Student: The target is a DUF5053 domain-containing protein from Bacteroides: MDKQTENKIRGLVDQFHLLRTKEGAIKFDNIWKELTASIPLEERSEAGRILREEMKSRRERIRRTDIDVRNQIGDLGDVISLSYIAQHYFQKDRSWLAQRINGNIVNGKPSAFTDDELELFKFALNDIKNKLSETILNIK

The starting binder is: DEKERLILKIIFKDLFFDLKEAIASLWEQGEANSEEYKKLKSFLRELYEEYDEEFEDEDEDEDEEQ

Predicted complex (target, then binder):
Amino acid sequence: MDKQTENKIRGLVDQFHLLRTKEGAIKFDNIWKELTASIPLEERSEAGRILREEMKSRRERIRRTDIDVRNQIGDLGDVISLSYIAQHYFQKDRSWLAQRINGNIVNGKPSAFTDDELELFKFALNDIKNKLSETILNIK
Amino acid sequence: DEKERLILKIIFKDLFFDLKEAIASLWEQGEANSEEYKKLKSFLRELYEEYDEEFEDEDEDEDEEQ
């Protein structure tokens, strides 16, 4: 498969947004059909692999590997329940959350929060802060 | 509520990726004109229409010409 065709396959990832409108969906179908017609059936498996690889790569680029969450929270995990945050905010287990906090390598890649996940993590910390404040006020 | 909004935003972004992955898998298998392929594209389009406001900010954040 030549490099120009490979680049067109990777560029399909940018085209999914066209499905937002009826007019865009027609354009999306034409782009997809033209590219499909240019790829021999015996090369379709390689084309699919390239497309899915590109999708995964772009999804991983949104992860905040540039920040050190473990360093920022210090020993907070000894003070508050990370298991509670994982379960009640993320619907995940403690290990899932710890991987993102610590930046653990999973399948050769560092774990990290996305911006959306980090926003939820900060929201959870703020909720715990408010819960502590209420508890202090209510203890006789 | 804000907690629910943040949770749903994460869940729907994961769902969007899973649907795109399924579409790509069917294309890889030579099923680009199958009924399953058409249904997945229709469902993805419906999700885009339903959650358009959630993705408007994301589109602005991804403007590479800035």

Where do they meet?

Tutor: The binder's first helix runs from the target's D116, L120 and F123, past R59 and R52, to a hydrophobic patch around W32 and L51. Its second helix lies against the target's F16 and L19. All structures and binding effects here are computed and still need experimental testing. Each variant is compared with the template, the best design so far.

Student: What happens with K to H at position 20 and E to S at 21?

Tutor: That variant is predicted to bind worse. In the first helix, H20 keeps the target's F16 and adds M55, but serine cannot replace E21's salt bridge to the target's R52, a plausible cost.

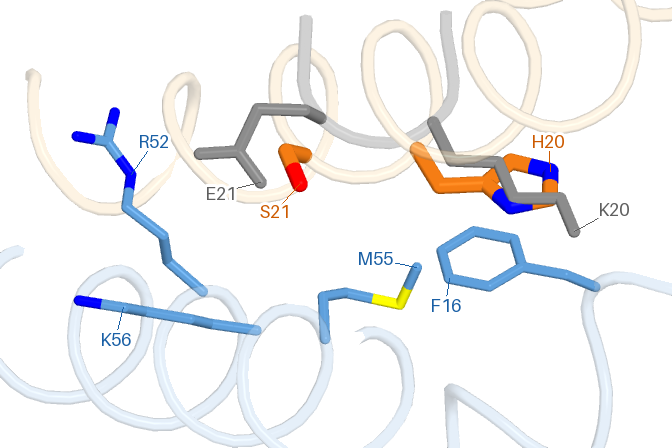
K to H at 20 and E to S at 21 near target F16, R52 and M55, with old side chains gray, new ones orange and target residues blue. The close-ups each come from a single predicted structure, whose polar contacts are dashed; only those that persist from model to model count as bonds in the text.

Student: And I to F at 7, I to H at 10, E to Y at 28 and Y to V at 37?

Tutor: It comes out far behind in the prediction, with no reliable placement. Both isoleucines touch the target's L120 in the template, and E28 pairs with its R52, so several contacts are at stake together.

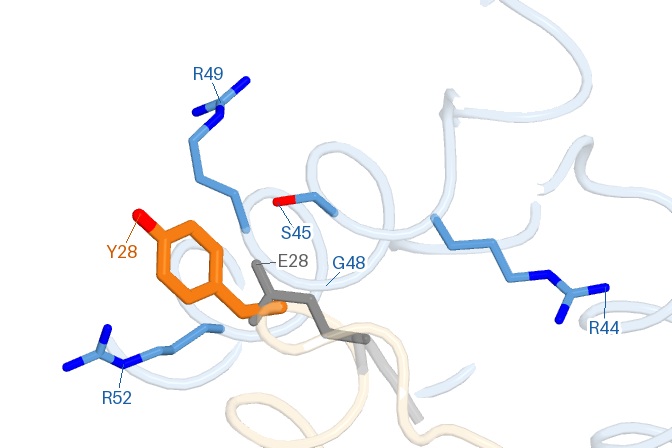
E to Y at 28 near target G48 and R52.

Student: What about E to D at 21 and A to K at 24?

Tutor: Binding is far less likely by the model, which cannot settle on an arrangement. Aspartate shortens the reach toward the target's R52, while lysine puts bulk and positive charge where alanine meets L51 and R52. Either could hurt.

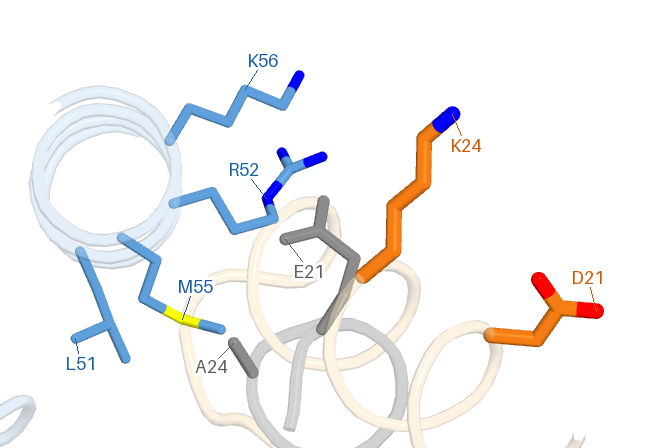
E to D at 21 and A to K at 24, overlaid on the template's pose, near target L51 and R52.

Student: Suppose we take E to A at 2, L to H at 6, I to L at 10 and E to S at 28?

Tutor: Predicted binding is much worse, and the pose uncertain. Removing E2 should ease repulsion from the target's E119, but histidine may suit L120 and F123 less than leucine, and serine cannot form a salt bridge with R52.

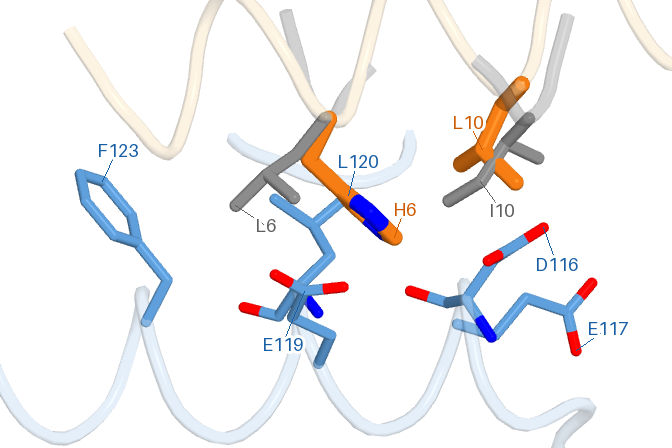
L to H at 6 and I to L at 10, overlaid on the template's pose, near target L120 and F123.

Student: How about K to A at 3, F to Q at 17, K to I at 20 and R to I at 45?

Tutor: This comes out ahead in the prediction and becomes the template. I20 adds the target's M55, and the binder's W27 gains hydrophobic contacts. Yet A3, Q17 and I45 each touch less than their predecessors, so the cause is unclear.

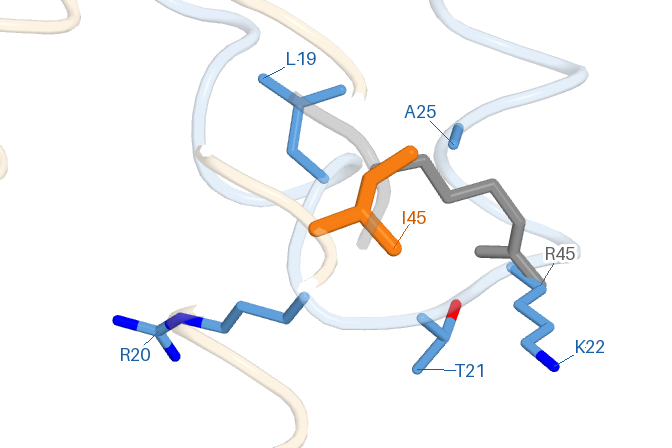
R to I at 45 near target L19 and A25.

Student: What of K to R at 9, I to Q at 10, Y to F at 48 and F to W at 55?

Tutor: The model makes binding far less likely and gives no dependable complex. Arginine could still pair with the target's D116, and binder position 55 has no steady contact. Suspicion falls on polar glutamine beside the target's L120, or the changed ring beside its L19 and R20.

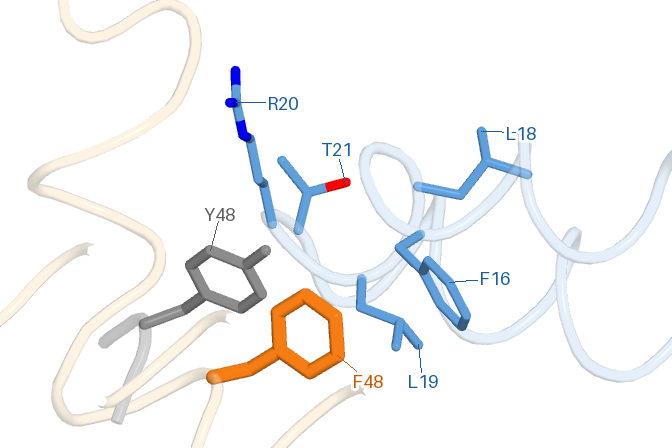
Y to F at 48, overlaid on the template's pose, near target L19 and R20.

Student: And I to K at 20 with Y to F at 48?

Tutor: It is predicted to bind far worse, without a trustworthy pose. The starting binder accommodates K20, which points toward Y48's lost hydroxyl, though no hydrogen bond to the target explains that.

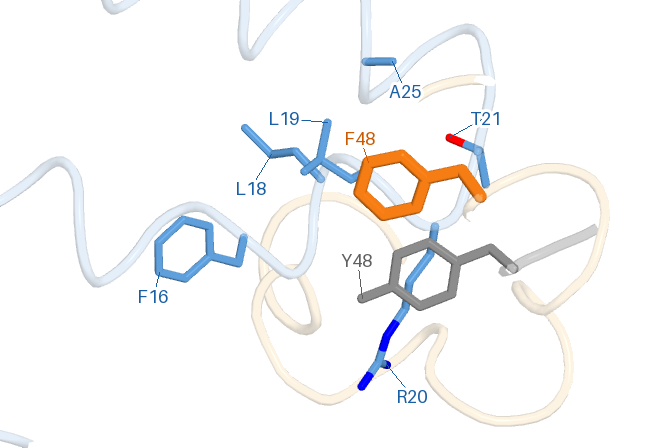
Y to F at 48, overlaid on the template's pose, near target F16, L19 and R20.

Student: What about I to N at 10 and I to Y at 20?

Tutor: That falls far behind in the prediction, with its placement unresolved. Asparagine removes hydrophobic contact with the target's L120, and tyrosine may crowd its F16 and M55.

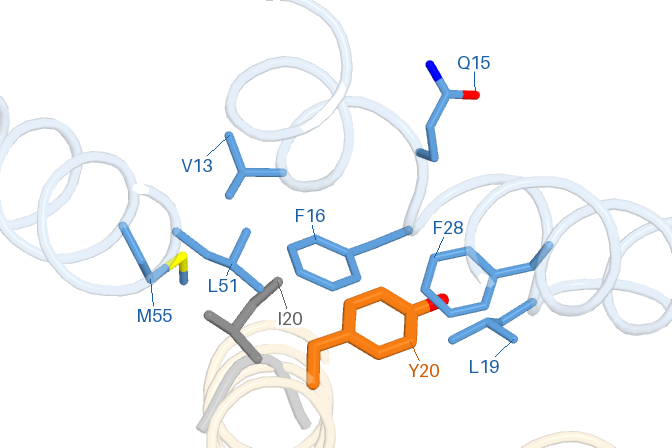
I to Y at 20, overlaid on the template's pose, near target F16 and M55.

Student: And F to Y at 16 with A to I at 24?

Tutor: Much worse binding is predicted. Y16 only grazes the target. I24 reaches the target's R52 and M55 as well as L51, but the binder shifts and its W27 loses the target's I9 and L12. Position 24 may have little spare room.

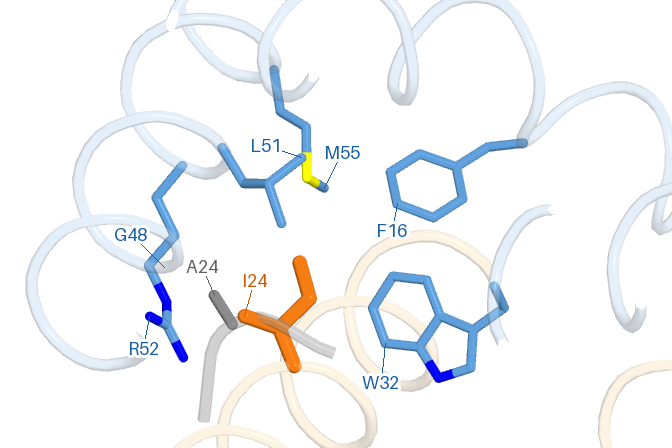
A to I at 24 near target L51, R52 and M55.

Student: What do I to F at 23 and I to M at 45 do?

Tutor: They make binding more likely, by the model, and both enter the template. F23 touches the target's F16 as well as W32, bringing aromatic rings together. Flexible M45 meets its L19, K22 and A25, where isoleucine made only glancing contact. Either could contribute.

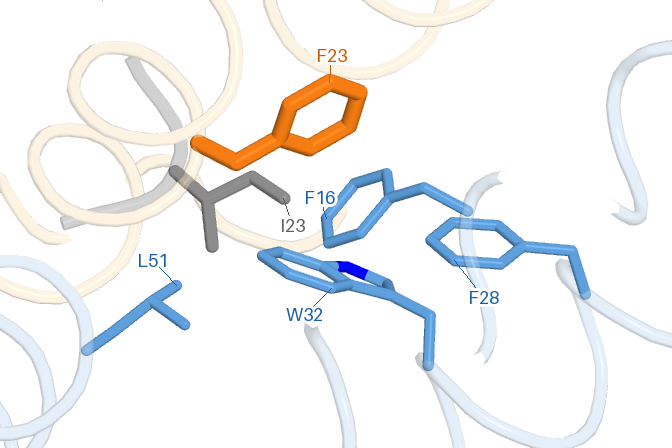
I to F at 23 near target F16 and W32.

Student: Then Q to F at 17, I to K at 20 and E to P at 56?

Tutor: This is predicted to bind better, so all three carry forward. F17 gives up a hydrogen bond to the target's R59 but spreads across M55, R58, R59 and I62, probably burying more surface. K20 retains the target's F16 and M55, while P56 sits in a loop without steady contact.

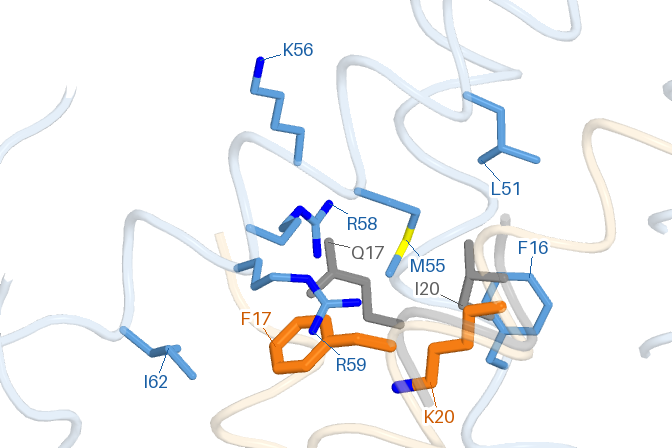
Q to F at 17 and I to K at 20 near target F16, M55, R59 and I62.

Student: How about K to L at 20, W to Y at 27, E to L at 28 and Q to Y at 66?

Tutor: It lands far behind in the prediction, and the binder moves. W27 fills a pocket including the target's I9, W32, L35, I39 and L51; tyrosine keeps only W32 of these. Both E21 and position 28 lose their salt bridges to the target's R52, and Y66's new hydrogen bond to the target's D14 apparently cannot compensate.

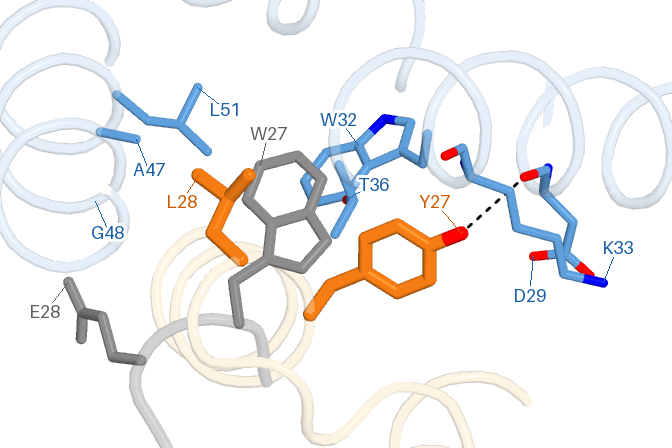
W to Y at 27 and E to L at 28, with the old binder overlaid on the new pose, near target W32 and L51.

Student: And A to E at 32 with E to A at 65?

Tutor: Binding becomes less likely, by the model. Loop residue A32 rests against the target's W32 and hydrogen-bonds to it through the backbone. Glutamate trades that for a salt bridge to R44, and the pose changes. Position 65 has no steady contact either way.

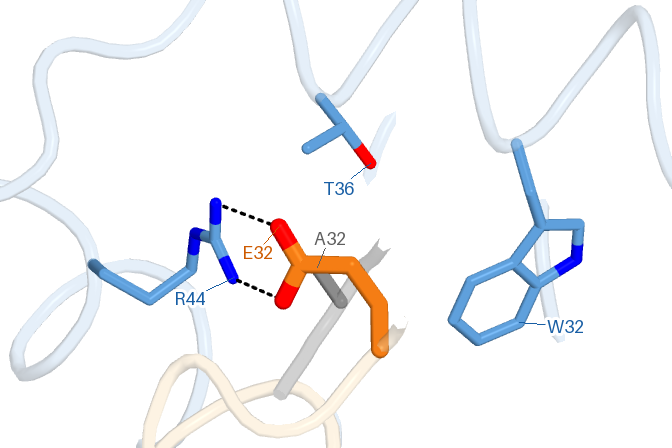
A to E at 32 near target W32 and R44.

Student: What about F to D at 16 and W to L at 27?

Tutor: The pair is predicted to bind worse. Leucine keeps most pocket contacts but loses the target's R44 and the hydrogen bond to T36, which it cannot donate. D16 makes no steady contact, though it might disturb the binder's own fold.

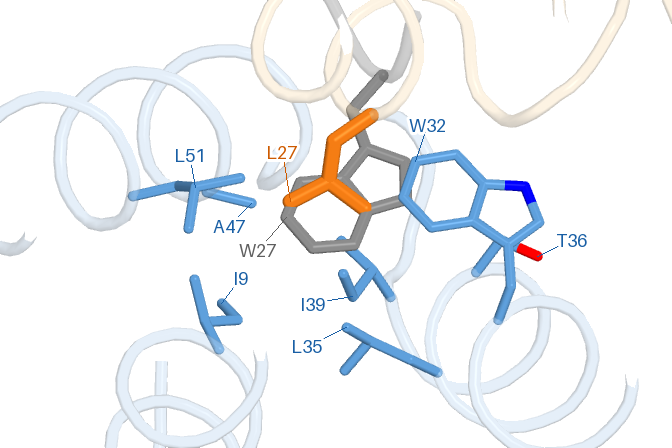
W to L at 27 near target W32, T36 and L51.

Student: And L to F at 44, M to I at 45, D to A at 59 and D to L at 63?

Tutor: That comes out behind in the prediction. F44 keeps the target's F16 and L19, but I45 loses A25, and the binder's I7 and I10 leave the target's L120. Both loop substitutions lack steady contacts, and no single culprit emerges.

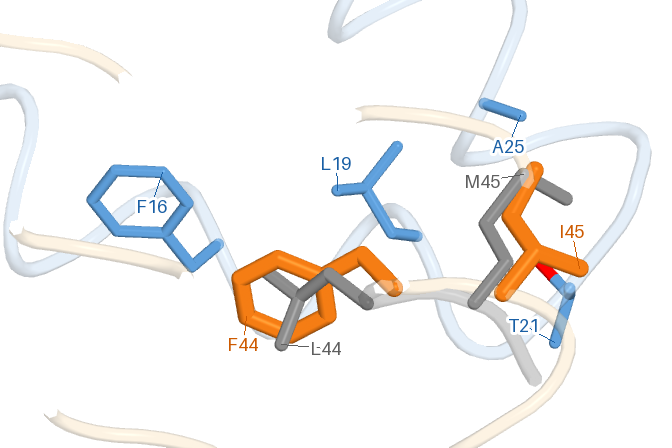
L to F at 44 and M to I at 45 near target F16, L19 and A25.

Student: What happens with K to V at 20, M to F at 45 and E to D at 65?

Tutor: The model finds it far less likely to bind. V20 adds the target's L51, but F45 leaves L19 and A25 for R20, T21 and K22, perhaps because a rigid ring fits poorly. The binder's E21 also loses its salt bridge.

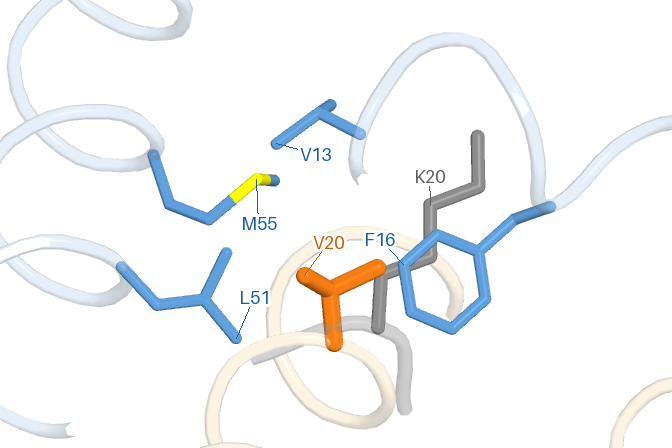
K to V at 20 near target F16, L51 and M55.

Student: How about L to K at 6, E to D at 28, L to P at 44 and E to K at 60?

Tutor: Predicted binding is far worse, with no credible pose. K6 puts charge beside the target's L120, D28 shortens the reach to R52, and K60 turns attraction to R20 into repulsion. Proline could also break the second helix.

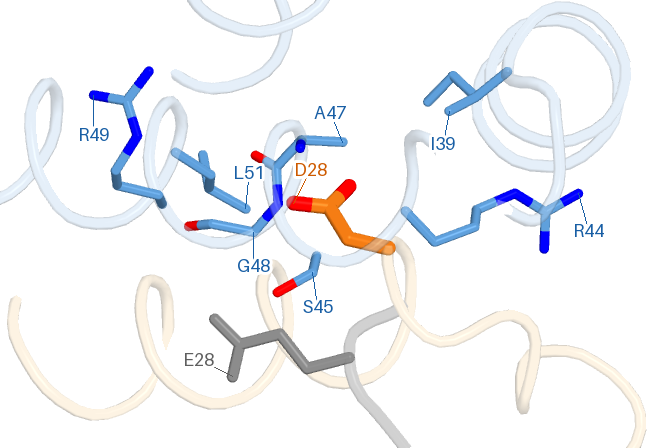
E to D at 28, overlaid on the template's pose, near target G48 and R49.

Student: And L to F at 26, E to R at 28, Y to W at 37 and E to Q at 65?

Tutor: It trails far behind in the prediction and cannot be placed reliably. R28 would repel the target's R52. Larger side chains at 26 and 37 may crowd its W32 and disrupt Y37's hydrogen bond to D29.

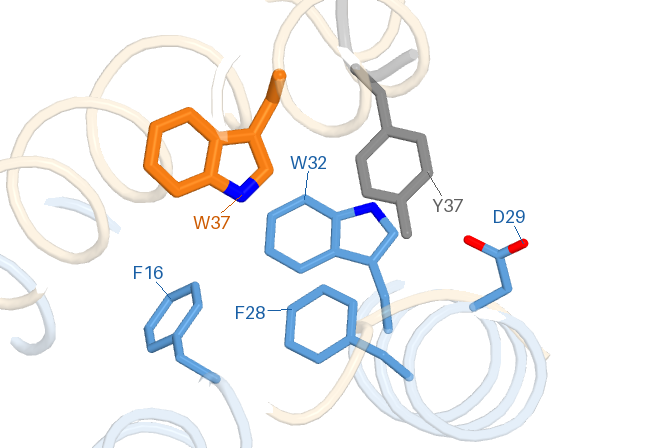
Y to W at 37, overlaid on the template's pose, near target F28, D29 and W32.

Student: What about A to G at 3, K to E at 20 and E to I at 64?

Tutor: It comes out about level in the prediction, so the template stays. G3 loses the target's Y89, and I64 has no steady contact. E20 still touches the target's F16 and M55, suggesting that the carbon stem matters more than the charge.

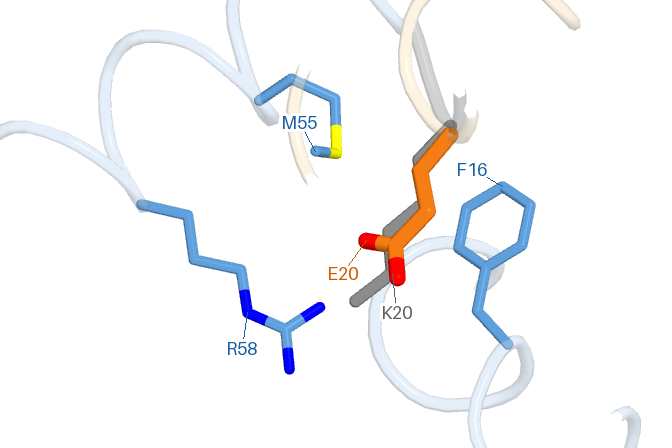
K to E at 20 near target F16 and M55.

Student: Which design is best overall?

Tutor: The current template, predicted to bind far better than the start: DEAERLILKIIFKDLFFDLKEAFASLWEQGEANSEEYKKLKSFLMELYEEYDEEFPDEDEDEDEEQ

Its net substitutions are K to A at 3, I to F at 23, R to M at 45 and E to P at 56.

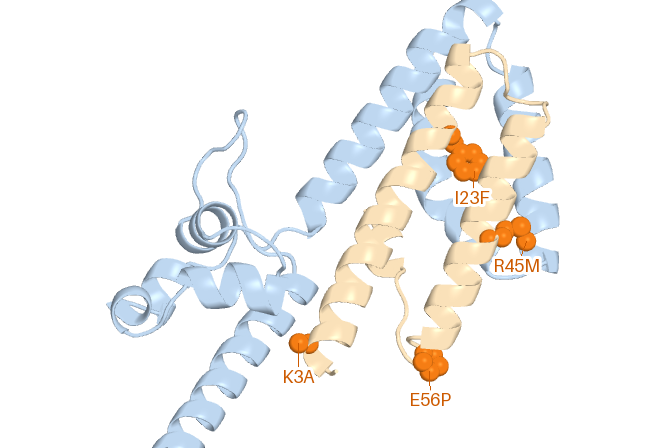
The final complex, target pale blue and binder pale orange, with side chains differing from the start as orange spheres.

Student: So what does this target want?

Tutor: The predictions favor a hydrophobic center: binder W27 in the pocket by the target's W32, F23 beside it, F17 across the target's M55 and I62, and a small A24. Binder L6, I7 and I10 cover the target's L120, while L44, M45 and Y48 surround its L19. Around these, they favor complementary charges: binder E21 and E28 for the target's R52, D14 and D18 for R59, and K9 and K13 for D116. Binder position 20 appears to accept either charge.

Since the substitutions come in groups, individual blame remains an inference. Still, the predictions favor avoiding bulk at 24, smaller residues at 27, polar ones at 6 or 10, and loss of the glutamates at 21 and 28 or the hydroxyl at 48.